The target is a bacterial Ig-like domain-containing protein from Rhodobacterales: MTLKIKQGETLSWSVEDDSGDISGTVIEAALLGNGFYQTLVITPIDLTVGTYEISATDTSGFPTGSLSCDIRYTAGGIVVATDTFYVEVLKGVTRT

The starting binder is a nanobody, numbered sequentially along its chain rather than by an antibody scheme: EVQLVESGGGLVQAGGSLRLSCVASGITVAGREMAWYRQPPGNERDWVATITPRMSLYADSVKGRFTVSRDNAKNTLYLQMNSLEPEDTATYYCWDEEYDIWGQGTLVTVSS

The site centers on the target strand from S12 to D17. The binder's CDR2 runs alongside it, with R54, S56 and Y58 making backbone-to-backbone hydrogen bonds to target D18, E16 and S14. Between them, binder M55 rests against target V15, Y73 and T82, and binder L57 against target M1 and W13. Binder R54 also forms a salt bridge with target D17, while framework W47 covers target M1, L3 and W13.

All structures and effects here are computed predictions, not measurements. Every edit is to the binder, and each candidate is built from the current lead, initially the starting nanobody.

With the current lead as the baseline, T52S/S56R/Y58V sharply lowers predicted affinity. The candidate has no reliable placement on the target. T52 only grazes target D18, but the other two edits fall on strand-pairing residues and may disturb that pairing.

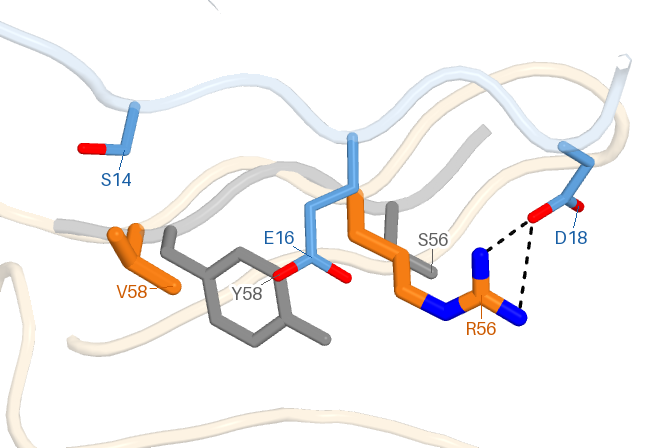
S56R and Y58V near target S14, E16 and D18, with old side chains gray, new ones orange and target residues blue. Here and below, any dashes link polar atoms that lie close in one sampled model; the text counts only contacts that most of the models share.

R54K/L57F probably makes little difference to predicted binding. Lysine keeps the backbone bond to target D18 but gives up arginine's salt bridge and packing. The larger phenylalanine extends its reach to target V15 and F85. Loss and gain may cancel, and the lead stays.

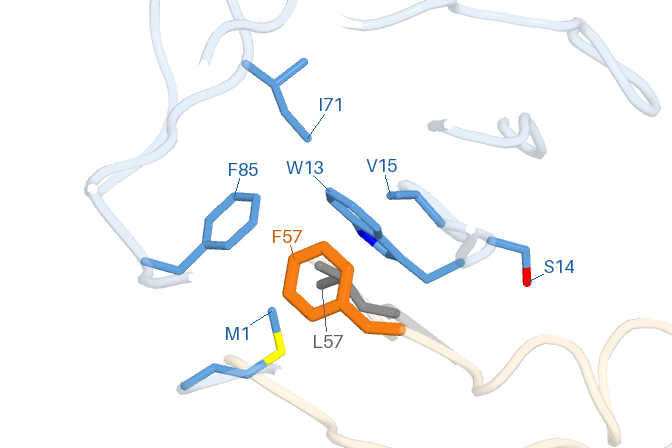
L57F among target M1, W13, V15 and F85.

Following R54H/S56L/Y58F, the binder is expected to bind much more weakly. All three CDR2 strand-pairing residues change at once, and no dependable complex emerges to show which matters.

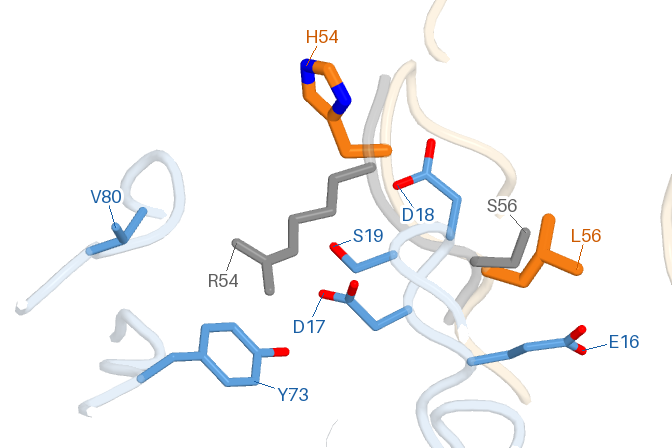
R54H and S56L near target E16, D17, D18 and Y73.

Relative to the lead, R54L/M55L/Y58L greatly reduces predicted affinity. The binding geometry is unresolved. Leucine cannot replace arginine's charge beside target D17, which may contribute.

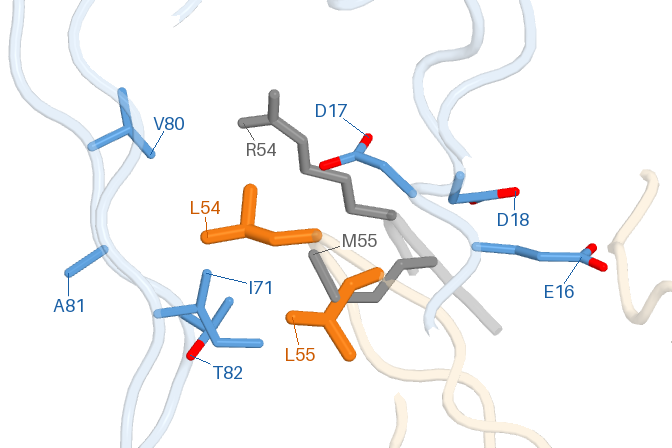
M55L and R54L near target D17, D18 and T82.

T52R/Y58D probably impairs modelled binding severely, leaving no trustworthy pose. Y58 bonds to target S14 through its backbone, but aspartate favors strands less than tyrosine does. The bulky arginine at 52 could equally be responsible.

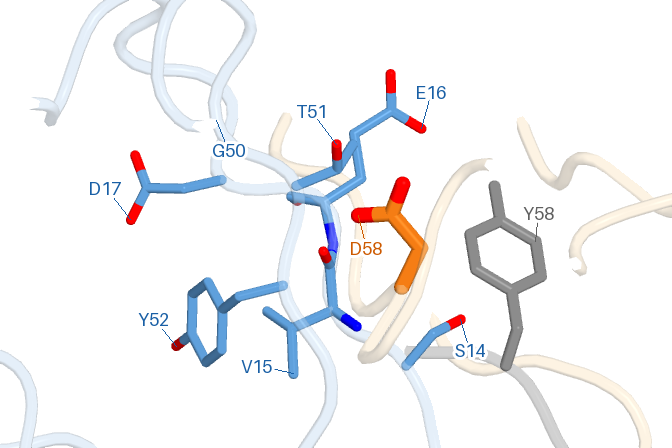
Y58D near target S14, V15 and E16, overlaid on the earlier design's pose.

After R54K/M55V/L57V, predicted binding is weaker. The salt bridge to target D17 goes again. V55 trades target Y73 for D17, and V57 trades target M1 for V15. Unlike phenylalanine, the short valine at 57 does not reach target F85, so perhaps too little offsets the loss at 54.

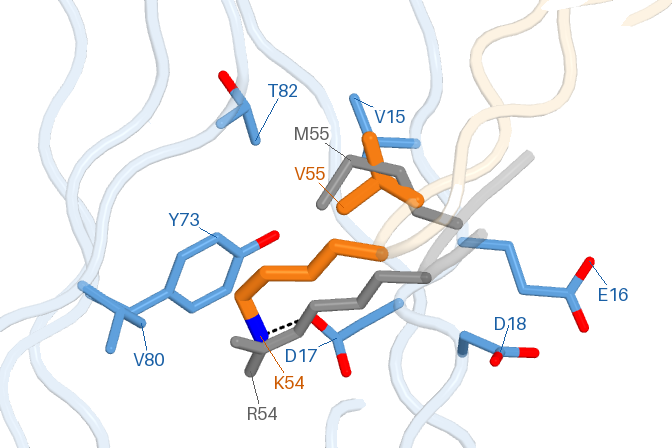
M55V and R54K near target V15, D17, Y73 and T82.

Against the same baseline, T52K/R54Y/L57I lowers predicted affinity steeply. Tyrosine removes the positive charge next to target D17, and lysine at 52 is not shown to replace it: the complex is too uncertain to read.

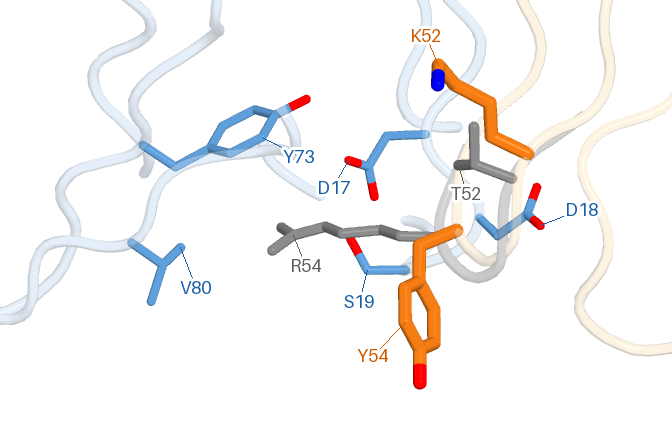
R54Y and T52K near target D17, D18 and Y73.

R54G/M55S/Y58R is expected to impair binding heavily. No convincing pose results. Glycine and serine strip away the side chains that cover target V15, D17 and Y73, a plausible cost whatever happens at 58.

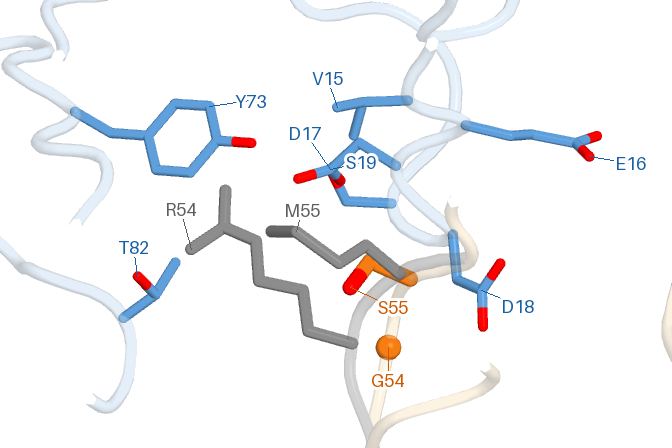
M55S and R54G near target V15, D17 and Y73, overlaid on the earlier design's pose.

Following R54K/L57I/Y58R, the modelled binder holds the target far more weakly and finds no settled position. R54K has already appeared in an intact complex, so suspicion falls on the other edits, including the replacement of the tyrosine opposite target S14.

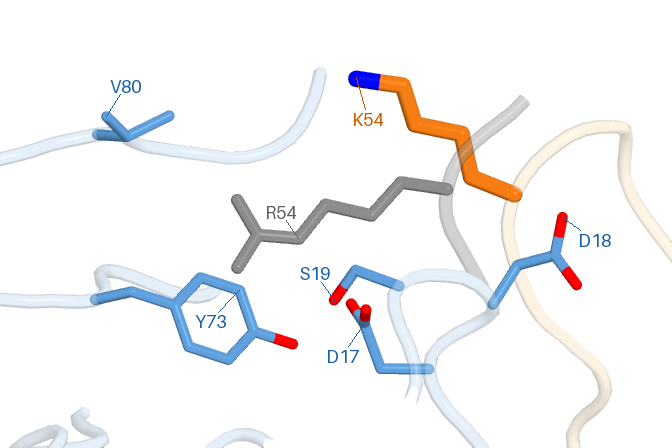
R54K near target D17, D18 and Y73.

Compared with the lead, R54K/M55R/S56K raises predicted affinity. K54 surrenders the salt bridge to target D17, but R55 takes it over, keeps methionine's packing and hydrogen-bonds to target Y73. K56 retains the backbone bond to target E16 and now lies against that residue. Added positive charge plausibly suits this acidic stretch.

Elsewhere, binder Y37 gains a hydrogen bond to the backbone of target T2, binder E44 a salt bridge to target K4, and binder L57 contact with target V15. This becomes the current lead.

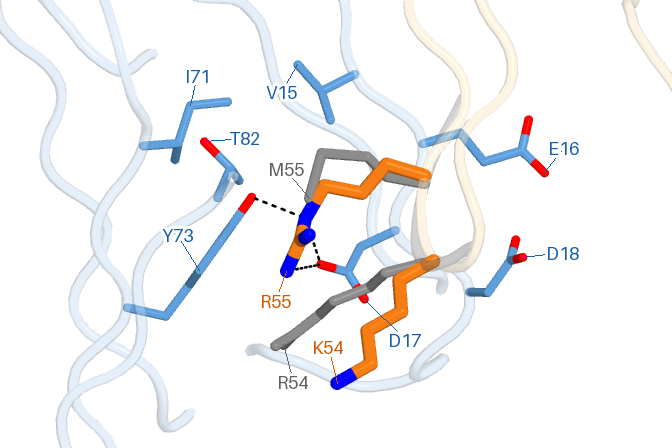
M55R and R54K near target V15, D17, Y73 and T82.

P53Y/K54L/L57W probably damages predicted binding badly. Tryptophan may be too large for the space by target M1, W13 and V15, but with two other edits and no credible pose, that remains a guess.

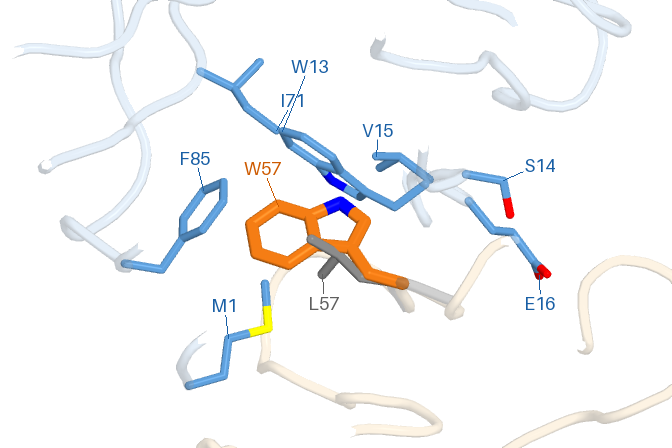
L57W near target M1, W13 and V15, overlaid on the earlier design's pose.

With T50N/R55F/L57F, binding is expected to be much weaker, and the placement is unreliable. F57 has been accommodated before. Likelier causes are removing R55's salt bridge to target D17 or putting polar asparagine against target M1.

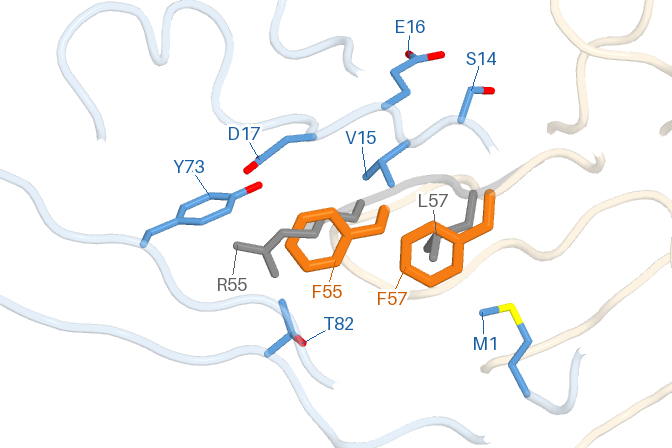
R55F and L57F near target M1, V15, D17 and Y73.

Taking the lead as the baseline, K56V/W95Y sharply lowers predicted affinity. V56 keeps the backbone bond to target E16 but loses the packing. In CDR3, W95 rests on target M1, whereas Y95 makes no lasting contact.

Binder E33 and Y37 lose their hydrogen bonds to the backbone of target M1 and T2, although binder E97 gains one to M1, and binder L57 leaves target V15. The grip on the target's N-terminus seems to loosen, though neither edit is tested alone.

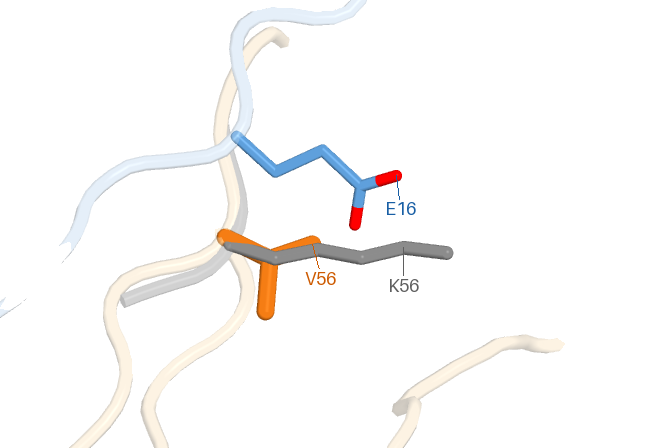
K56V beside target E16.

A30S/P53A/L57M probably improves predicted binding. M57 keeps leucine's contacts and adds target F85, as a long, flexible side chain can. Position 30, in CDR1, stays clear of the target, position 53 still only brushes target D18, and binder R55 loses its packing on target D17 but keeps the salt bridge. Methionine offers the most visible explanation, without proof, and all three edits carry forward.

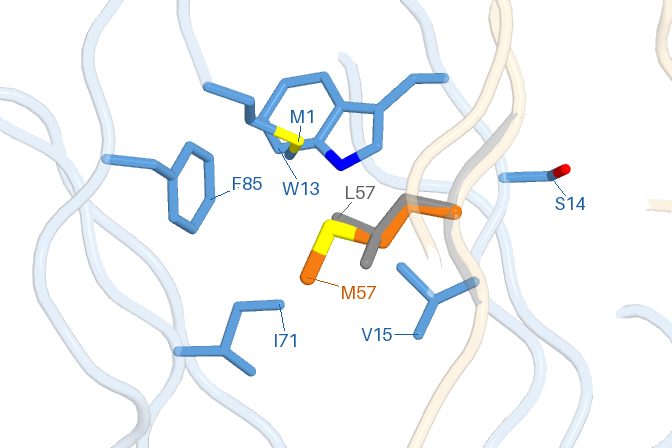
L57M among target M1, W13, V15 and F85.

Following K54P/R55A/Y58R, predicted binding is far weaker, with no well-defined complex. Proline lacks a backbone NH and may distort the pairing near target D18, while alanine removes the charged partner of target D17.

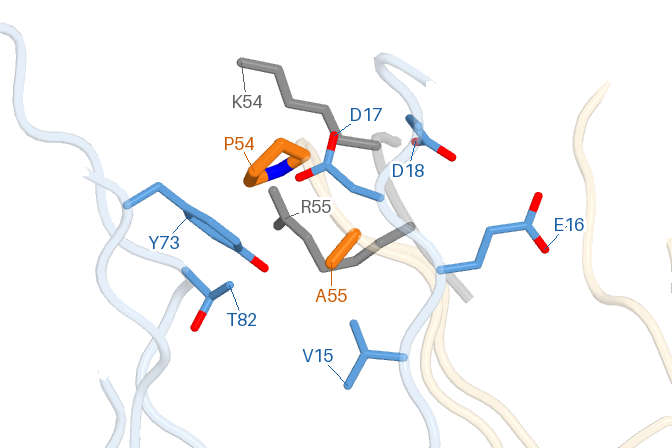
R55A and K54P near target D17, D18 and Y73.

Set against the lead, T50V/R55H/Y58R greatly lowers predicted affinity. Histidine is short and mostly neutral, a doubtful substitute for arginine at target D17. The pose is uncertain, however, and Y58 changes too.

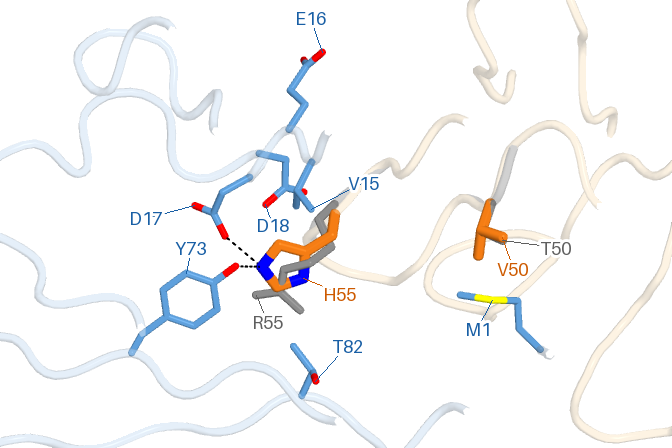
R55H and T50V near target M1, D17 and Y73.

K54R/R55I is expected to improve binding. Arginine, back at 54, recovers the salt bridge to target D17 and the packing on D17 and Y73. I55 gives up its predecessor's polar bonds and contact with target Y73 and T82, but packs against target V15 and D17. Binder K56 gains a salt bridge to target D18.

The arginine apparently can serve from either position, and placing it at 54 frees 55 for a strand-favoring hydrophobic residue. This candidate becomes the current lead.

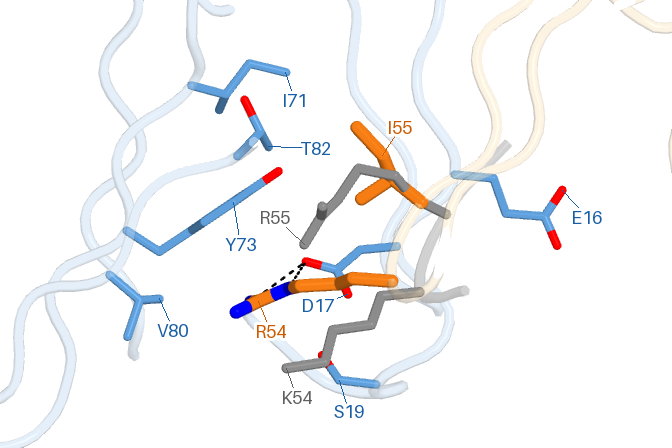
R55I and K54R near target D17, Y73 and T82.

After R54N/Y58F, the binder is predicted to bind more weakly. Both backbone bonds survive, but asparagine loses the salt bridge to target D17 and the packing on D17 and Y73. Binder K56 switches its salt bridge from target D18 to E16. The lost arginine is the clearer explanation, though the missing tyrosine hydroxyl could matter.

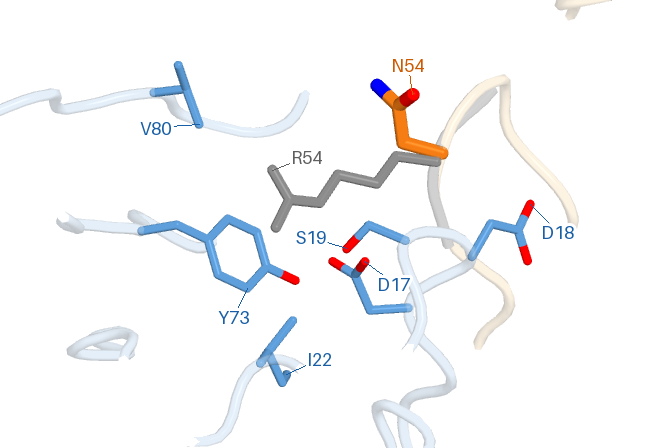
R54N near target D17, D18 and Y73.

The best design overall is the lead produced by K54R/R55I: EVQLVESGGGLVQAGGSLRLSCVASGITVSGREMAWYRQPPGNERDWVATITARIKMYADSVKGRFTVSRDNAKNTLYLQMNSLEPEDTATYYCWDEEYDIWGQGTLVTVSS

It differs from the start by A30S/P53A/M55I/S56K/L57M. Its predicted binding is far stronger, and its interface is modelled with confidence.

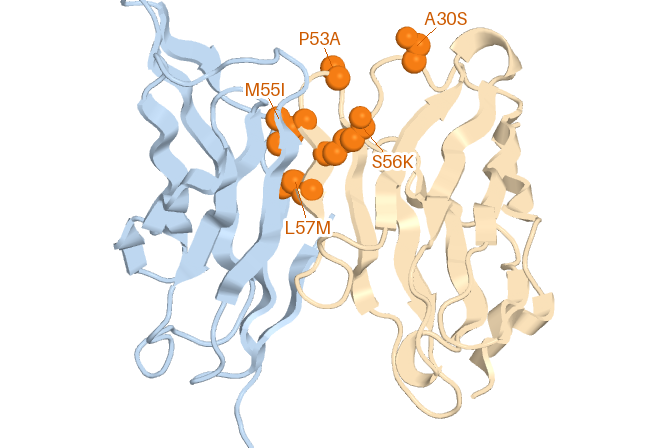
The whole final complex, with the target pale blue, the binder pale orange and side chains that differ from the start as orange spheres.

The predictions favor a binder that pairs its backbone with target S14, E16 and D18 through positions 58, 56 and 54. Along that strand they favor an arginine to meet target D17, best placed at 54 with isoleucine at 55 against target V15, and a lysine at 56 beside target E16 and D18. Position 57 suits a long hydrophobic side chain such as methionine, spanning target M1, W13, V15 and F85.

Around this core, binder W47, T50 and W95 enclose target M1, binder E33 and Y37 bond to the target's N-terminal backbone, and binder E44 and K63 form salt bridges with target K4 and E53.

The predictions argue against leaving target D17 without a charged partner, shrinking 55 and 57 together, or making K56V and W95Y together. Y58 is also safest kept: every candidate that replaces it fares worse, although it never changes alone and its backbone contact does not explain the pattern.